Shaping a minibinder to an actinomycete ATP-dependent endonuclease

How can a small helical protein grip a surface that mixes nonpolar side chains, charged groups and exposed backbone? Covering nonpolar atoms is generally favorable, but each polar group taken out of water needs a new partner. A patch of helices and loops on an ATP-dependent endonuclease from Actinomycetes poses this problem for an 87-residue minibinder.

Target sequence: MPLGPHPHVVVLVEGRSDAAALAVLLTARGLDANGRVKLVSMGGVTNVARELRRALSEHPGAAVLGLYDAAEERFVVGALQRAHVLPDGPVDLVAHGFFLCDRDLEDELIRAVGTATVEEALAEMGHLERFRTFQHQPEWRGRPLADQLHRFAGSGSGRKAALAERLAVRLEPGTTPPPLTSLVDRVAAQVARS

Starting binder sequence: MEKPEDRESFEEWFKRALKEIKEFLKELKKKGGVSPEELAFEARFLFNGLYQRYVAANPNVPPPEEFFKFYEKFLKFVKKVLEELFQ

Folding the sequences together gives this model.
């Protein structure tokens, strides 16, 4: 089987917003050039077994890395076990290149850039007035601003991805969420291997 | 003291992986209902999963050129095993 240009790394993420944010960080580090990194949006964590099987079948030898949140952990662990990636016994997802976003990536991004910055991004997107209306709903008024922003961001797939990209552009080196830093550093390490 | 996986060469790992894959193919063939093509796919899937496990435990992974030389050996091995199982 002859090998042409193939990725050295495949990165699996749950959705388009994760992929949008990560793409910004990879571009900033020059890591997405030359086809060495393939970024895969799975379209939901329930597809992780299928997408892992695809990555391992189509890209032999490539490292497979990813992000997940706490609610997704069982799906990721199960898929890695069925693919024979994880050994029997205690699970160490970091050793296998899978990094935890505690709640989810949106929460990590909101906390990293701060609520004022998120509101500025919503204004640029033309959504700030809709957000103000959402804030006044009985279920949501009185809740912390960060929680309101998190919920509002999640209420439309196009909005979620566009916002994630805009927030990622505003990340500073010292404030980048740890799971994103860890993942990007691992991608860099894998790409550096020749 | 270092873990055995940290000291295992890629070549030593490769030999163990081939043994595991042969046993896996024998067991899967016994269960029935699988074509040679399906078994070949499952062999590749298992090999690449085991390789990811090896990489996670070992700092001294082969460069891509070396990996693919052994990958070609693996593909020939699977072909031979399947010819034996379906003779």
């Amino acid at each position: 089987m002859p090998l042409g240009p193939h990725p050295h790394v495949v990165v699996l993420v749950e959705g388009r917003s994760d992929a949008a944010a990560l793409a910004v960080l990879l571009t900033a580090r020059g890591l997405d050039a030359n086809g060495r990194v393939k970024l895969v949006s799975m379209g939901g964590v329930t597809n992780v077994a299928r997408e892992l099987r695809r990555a391992l079948s189509e890209h032999p030898g490539a490292a497979v890395l990813g992000l997940y949140d706490a609610a997704e952990e069982r799906f990721v662990v199960g898929a890695l076990q069925r693919a024979h990636v994880l050994p029997d016994g205690p699970v160490d997802l970091v050793a296998h290149g899978f990094f935890l976003c505690d709640r989810d990536l949106e929460d990590e991004l909101i906390r990293a850039v701060g609520t004022a910055t998120v509101e500025e991004a919503l204004a640029e997107m033309g959504h700030l007035e809709r957000f103000r209306t959402f804030q006044h709903q009985p279920e949501w008024r009185g809740r912390p601003l960060a929680d309101q922003l998190h919920r509002f961001a999640g209420s439309g797939s196009g909005r979620k991805a566009a916002l994630a990209e805009r927030l990622a552009v505003r990340l500073e080196p010292g404030t980048t969420p740890p799971p994103l830093t860890s993942l990007v550093d691992r991608v860099a390490a894998q790409v550096a291997r020749s | 003291m270092e873990k055995p996986e940290d000291r295992e060469s890629f070549e030593e790992w490769f030999k163990r992986a081939l043994k595991e894959i042969k046993e896996f193919l024998k067991e899967l063939k016994k269960k029935g209902g699988v074509s040679p093509e399906e078994l070949a796919f499952e062999a590749r899937f298992l090999f690449n999963g085991l390789y990811q496990r090896y990489v996670a435990a070992n700092p001294n992974v082969p460069p891509p050129e070396e990996f693919f030389k052994f990958y070609e050996k693996f593909l020939k091995f699977v072909k031979k095993v399947l010819e034996e199982l379906f003779q």

All structures and outcomes here are computed predictions rather than measurements, and real binding may differ.

The binder's second helix runs past target Arg53, Leu56 and Ser57 and the segments from Pro60 to Val64 and Ala83 to Pro87. Its third helix lies against target Pro60 and Gly61. Each trial alters the best design so far, and substitutions are carried forward only when they rank higher.

Q: Binder Leu50, in the second helix, only grazes target His84. What does Leu50→Val do?

A: The ranking is essentially unchanged, so leucine stays. Valine brushes His84 just as lightly, which suggests that little depends on this contact.

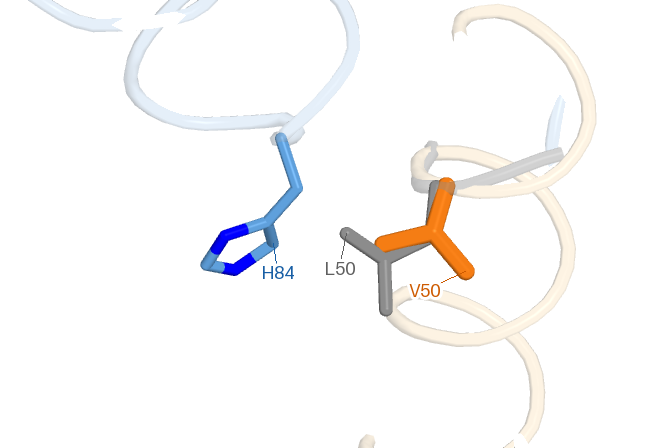
Leu50→Val beside target His84, with the old side chain in gray, the new one in orange and the target in blue. Only one of the repeated predictions is pictured each time, with dashes for its possible hydrogen bonds; a bond that most other predictions lack is treated as absent in the text.

Q: Binder Asn48, in the second helix, hydrogen bonds to the backbone of target Leu56 and rests against Leu56 and Pro60. How does Asn48→Thr compare?

A: It scores below the starting design and is dropped. Threonine keeps those contacts, but binder Gln52 loses its hydrogen bond to the target Val64 backbone. The branched side chain may shift the local fit enough to disturb its neighbor.

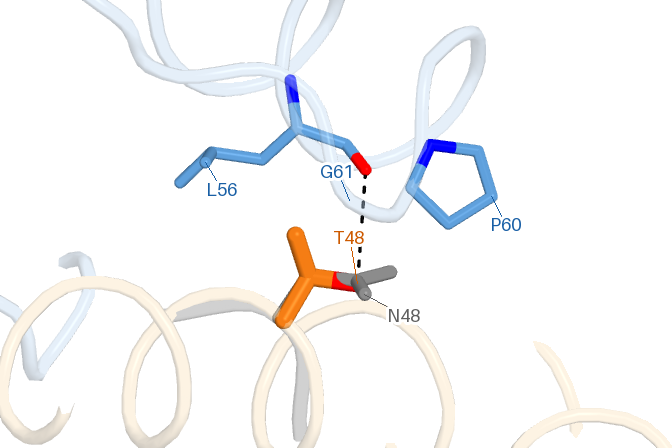
Asn48→Thr with target Leu56, Pro60 and Gly61.

Q: In the second helix, binder Phe45 lies against target Arg53, Leu56 and Ala83. Binder Arg53 hydrogen bonds to the backbone of target His84, Val85 and Leu86 and touches Val85 and Pro87, while binder loop residue Pro59 skims target Arg193. What follows from Phe45→Tyr/Arg53→Lys/Pro59→Thr?

A: The combination ranks lower and is discarded. The binder can no longer be placed reliably on the target, so its new contacts are unknown, and no single substitution can be blamed.

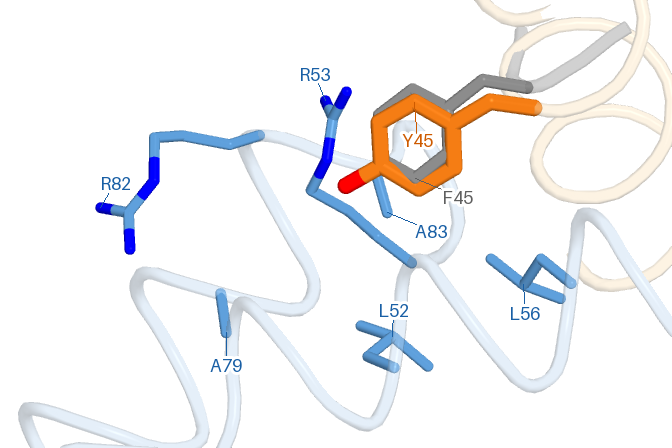
Phe45→Tyr with target Leu52, Arg53, Leu56, Ala79, Arg82 and Ala83.

Q: What if Phe45→Gln alone replaces the binder ring that meets target Arg53, Leu56 and Ala83?

A: The variant is inferior by the score, and phenylalanine remains. No dependable arrangement of the complex emerges. A polar amide is probably a poor match for the nonpolar surface of Leu56 and Ala83.

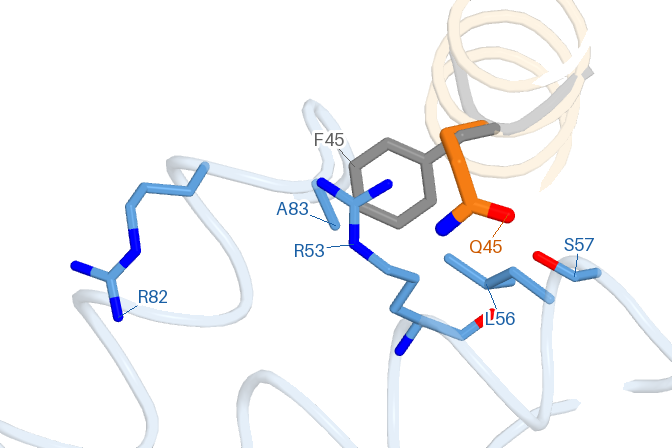
Phe45→Gln laid onto the earlier design's pose, with target Arg53, Leu56, Ser57, Arg82 and Ala83.

Q: Binder Tyr51, in the second helix, covers target Gly61. What is the effect of removing its hydroxyl through Tyr51→Phe?

A: The two designs rank about equally, and tyrosine is retained. Phenylalanine still covers Gly61, and binder Gln52 adds contacts with target Ala63 and Val64. The hydroxyl appears dispensable.

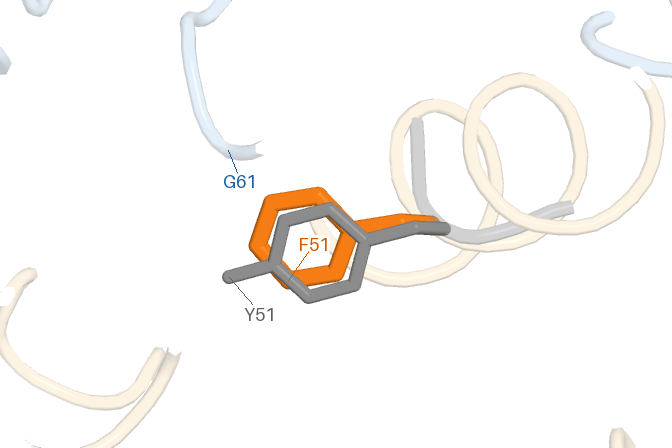
Tyr51→Phe next to target Gly61.

Q: Binder Glu42, in the second helix, forms a salt bridge with target Arg53. How does Glu42→Met fare?

A: It scores far below the best design so far and is rejected. The binder's position on the target becomes uncertain. Methionine has no charge to pair with arginine, so the likely explanation is that the salt bridge helps anchor this end of the helix.

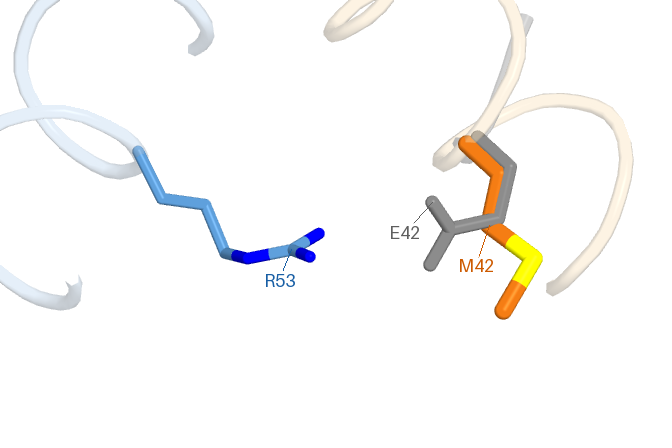
Glu42→Met superimposed on the earlier design's pose, beside target Arg53.

Q: Binder Arg44 sits in the second helix without any consistent target contact. What comes of Arg44→Ile?

A: The modelled interface improves greatly, making this the best design so far. Ile44 has no consistent target contact here either, but binder Gln52 now touches target Val64 and binder Phe68 reaches target His6. These additions hardly explain so large a gain. Isoleucine may act indirectly, by changing how the binder's helices settle.

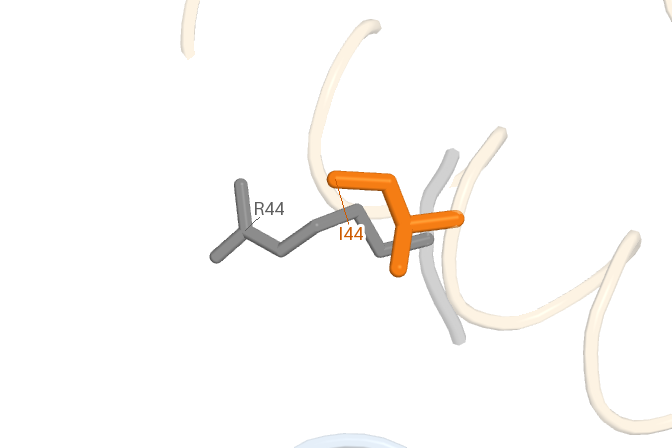
Arg44→Ile, with no target residue near enough to be drawn.

Q: Binder Phe68, in the third helix, now leans on target Pro2 and His6. Does the larger ring of Phe68→Trp change the ranking?

A: Not appreciably, and phenylalanine stays. Tryptophan keeps both contacts and extends to target Met1 and Pro60. Chain ends are often mobile, so extra contact near this one may be worth little.

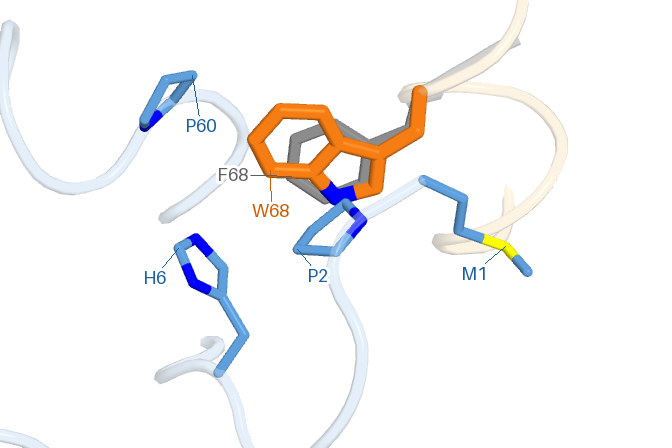
Phe68→Trp with target Met1, Pro2, His6 and Pro60.

Q: Binder Gln52, in the second helix, hydrogen bonds to the backbone of target Ala62 and Val64 and touches Leu56, Val64 and Val85. Binder loop residue Val61 meets target Arg193, and binder Pro64, in the third helix, meets target His8 and Ser194. What does Gln52→Asn/Val61→Thr/Pro64→Leu do?

A: The result is superior by the score, and all three substitutions are carried forward. Asn52 keeps the backbone hydrogen bonds and the Val85 contact, Thr61 only brushes Arg193, and Leu64 lies against target His8 and Gly61. Binder Asn48 also gains a hydrogen bond to the Gly61 backbone. A shorter amide and a new nonpolar contact may seat this target loop more snugly, but the individual contributions cannot be separated.

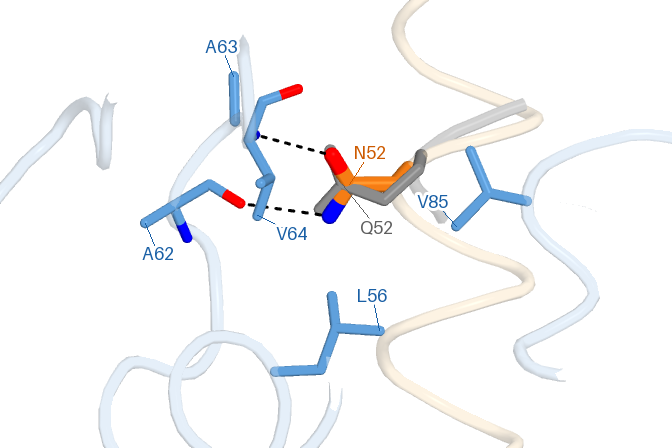
Gln52→Asn with target Leu56, Ala62, Ala63, Val64 and Val85.

Q: Binder Tyr51 still lies over target Gly61. What happens with Tyr51→Thr?

A: The modelled interface deteriorates sharply, so tyrosine is kept. Threonine scarcely reaches Gly61. Although binder Asn52 gains contact with target Leu56, binder Glu42 loses its salt bridge, Phe45 leaves target Leu56 and Asn48 leaves target Pro60. Since phenylalanine is tolerated here, a ring lying on the glycine's exposed backbone probably supports the placement of the whole helix.

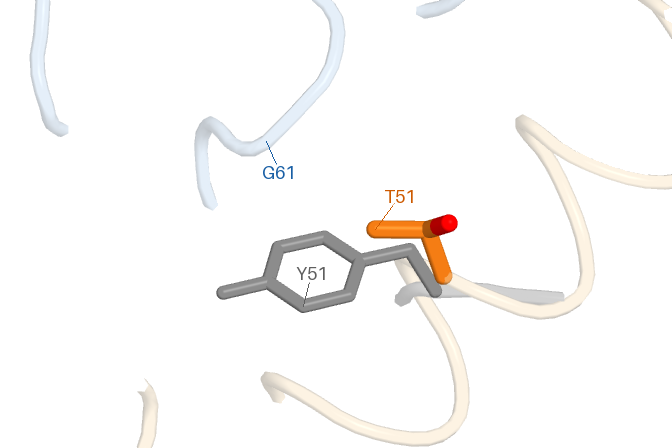
Tyr51→Thr next to target Gly61.

Q: Binder Leu46, in the second helix, rests on target His84. How does the design respond to Leu46→Ala?

A: It scores about level with the best design so far, and leucine stays. Alanine still touches His84, and binder Phe24 and Leu50 now press against that histidine too, perhaps making up for the lost bulk.

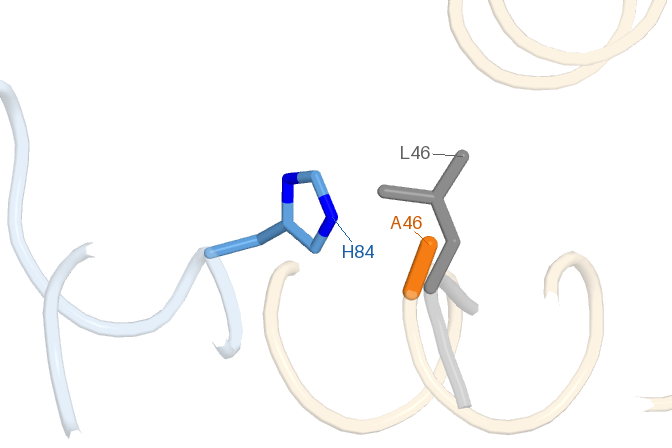
Leu46→Ala beside target His84.

Q: In the best design so far, binder Arg53 hydrogen bonds to the backbone of target His84 and Leu86 and touches Val85. Where does Arg53→Tyr rank?

A: It ranks lower and is not adopted. Tyrosine lies against target Val85, Pro87 and His96 but makes none of those hydrogen bonds. The added surface contact apparently fails to compensate for leaving the loop's backbone without this polar partner.

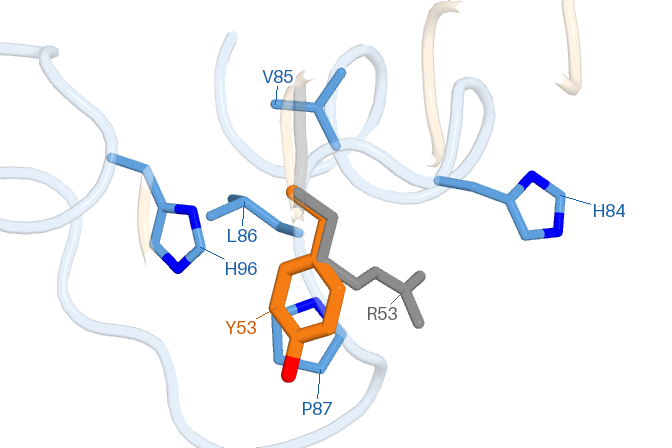
Binder Arg53→Tyr with target His84, Val85, Leu86, Pro87 and His96.

Q: Binder Phe67, in the third helix, sits against target Pro60 and Gly61. What is the result of Phe67→Lys?

A: The variant is far inferior by the score and is set aside. Lysine only skims target Gly61 and Ser194. Binder Leu64 parts from target His8 and Gly61, binder Phe68 trades target His6 for Leu3, and binder Arg53 adds contact with target His84. A flexible, charged chain probably cannot replace the broad nonpolar face that holds this helix against the loop.

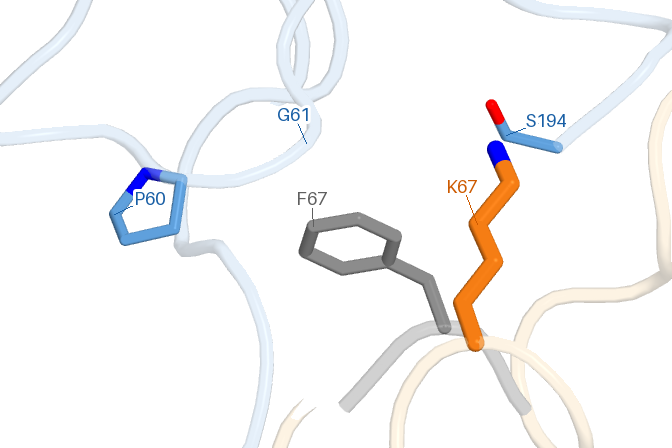
Phe67→Lys with target Pro60, Gly61 and Ser194.

Q: Binder Phe45 continues to meet target Arg53, Leu56 and Ala83. How does Phe45→Ile compare?

A: It scores above the best design so far and takes its place. Isoleucine preserves those contacts and adds target Ser57. Taken with the glutamine result, this suggests that the patch favors nonpolar character, and that a compact branched group fits it better than a phenyl ring.

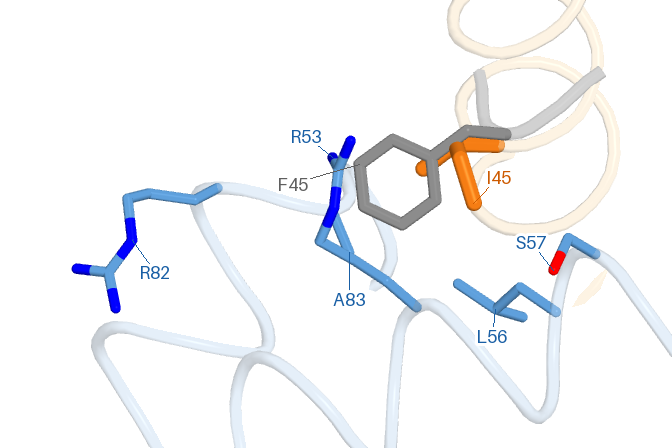
Phe45→Ile with target Arg53, Leu56, Ser57, Arg82 and Ala83.

Q: Binder Tyr51 covers target Gly61, and binder Leu64 touches target His8 and Gly61. Binder Arg53 now hydrogen bonds to the backbone of target His84, Val85 and Leu86 and contacts Val85 and Pro87. What follows from Tyr51→Trp/Arg53→Tyr/Leu64→Pro?

A: The modelled interface deteriorates, and none of these is kept. Trp51 covers Gly61 and hydrogen bonds to its backbone, but Tyr53 meets target Val85, Pro87 and His96 without backbone hydrogen bonds. Pro64 touches target Ser194 instead of His8 and Gly61, and binder Ile45 loses target Leu56 and Ala83. Tyr53 plausibly contributes, since it ranks lower on its own, though the share of each substitution is unknown.

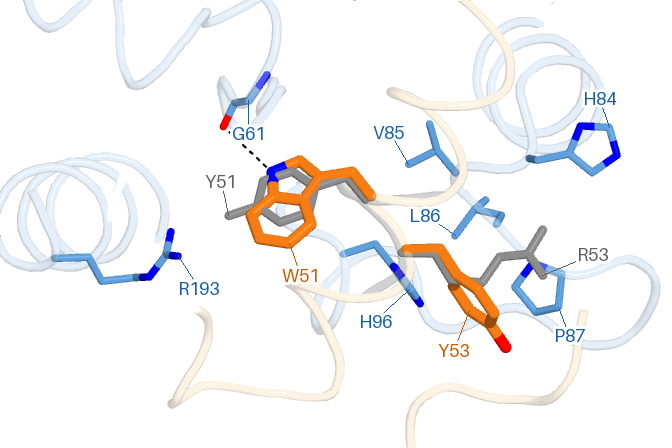
Binder Tyr51→Trp/Arg53→Tyr with target Gly61, His84, Val85, Leu86, Pro87, His96 and Arg193.

Q: Binder Phe67 still rests on target Pro60 and Gly61. How does Phe67→Trp fare?

A: It scores about the same, so phenylalanine is retained. Tryptophan covers the same target residues. Set beside the lysine result, this suggests that a broad nonpolar face matters here and that a phenyl ring already supplies enough of one.

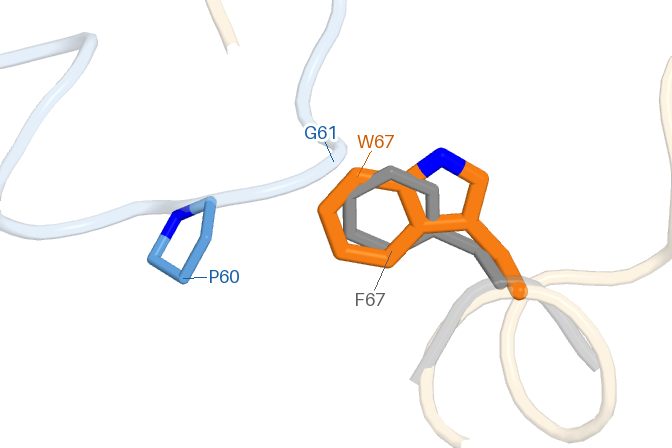
Phe67→Trp with target Pro60 and Gly61.

Q: With binder Arg53 still hydrogen bonded to the target backbone from His84 to Leu86 and touching Val85 and Pro87, what does Arg53→His do?

A: The ranking hardly moves, and arginine remains. Histidine keeps the contact and backbone hydrogen bond with target Val85 and adds a hydrogen bond to target His96, while binder Ile45 loses target Ala83. Unlike tyrosine, histidine retains a polar link to the loop, which may be why it is tolerated.

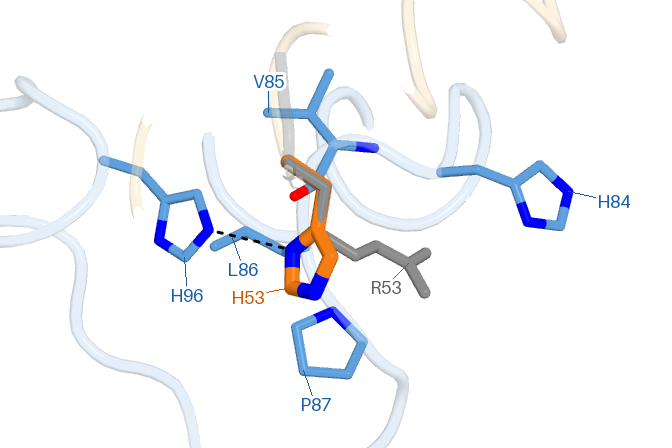
Binder Arg53→His with target His84, Val85, Leu86, Pro87 and His96.

Q: Binder Phe68 now touches target Leu3, His6 and Pro60. What comes of Phe68→Leu?

A: The variant ranks about level with the best design so far and is not adopted. Leucine keeps only the His6 contact, and binder Asn48 loses its hydrogen bond to the target Gly61 backbone. With both leucine and tryptophan tolerated, this position seems fairly indifferent to the size of its nonpolar side chain.

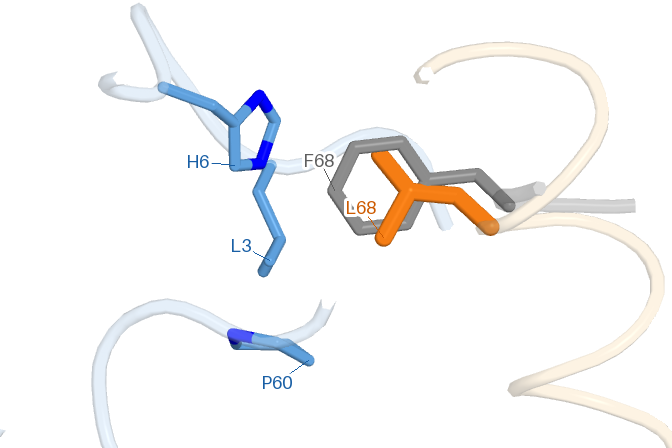
Phe68→Leu with target Leu3, His6 and Pro60.

The best design overall carries Arg44→Ile/Phe45→Ile/Gln52→Asn/Val61→Thr/Pro64→Leu. It ranks far higher than the starting design, and its interface is predicted with confidence. In this complex, binder Ile44 also touches target Ser57.

Final binder sequence: MEKPEDRESFEEWFKRALKEIKEFLKELKKKGGVSPEELAFEAIILFNGLYNRYVAANPNTPPLEEFFKFYEKFLKFVKKVLEELFQ

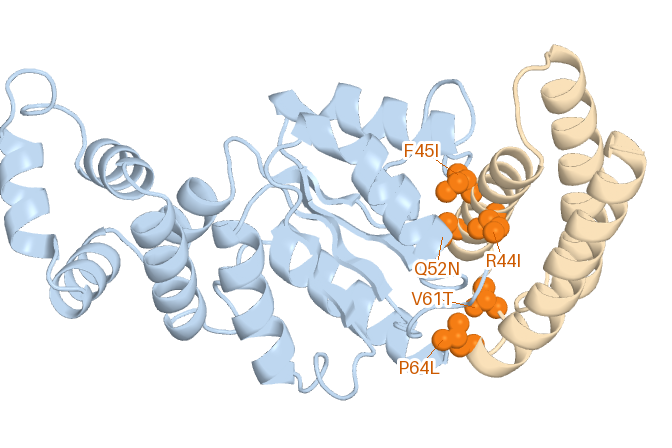
The whole final complex, with the target in pale blue, the binder in pale orange and the side chains that differ from the start as orange spheres.

Against this target, the predictions favor a second helix that combines nonpolar contact with well-placed polar groups. They prefer an acidic side chain at binder position 42 to pair with target Arg53, and isoleucine at position 45 against target Leu56 and Ala83. Isoleucine is also strongly preferred to arginine at position 44, for reasons the contacts leave unclear. Amides at binder positions 48 and 52, with arginine or histidine at 53, give the target's exposed backbone its hydrogen-bond partners.

Around target Pro60 and Gly61, the predictions favor aromatic rings at binder positions 51 and 67. Binder Leu64 lies there too, though it is favored only as part of a set with Asn52 and Thr61. Binder positions 46, 50 and 68 tolerate the nonpolar alternatives tried. The changes to avoid, by these predictions, are removing the charge at 42, placing a polar group at 45, swapping the amide at 48 for threonine, giving up the backbone hydrogen bonding at 53, and replacing the ring at 51 with a small side chain or the one at 67 with a charged one.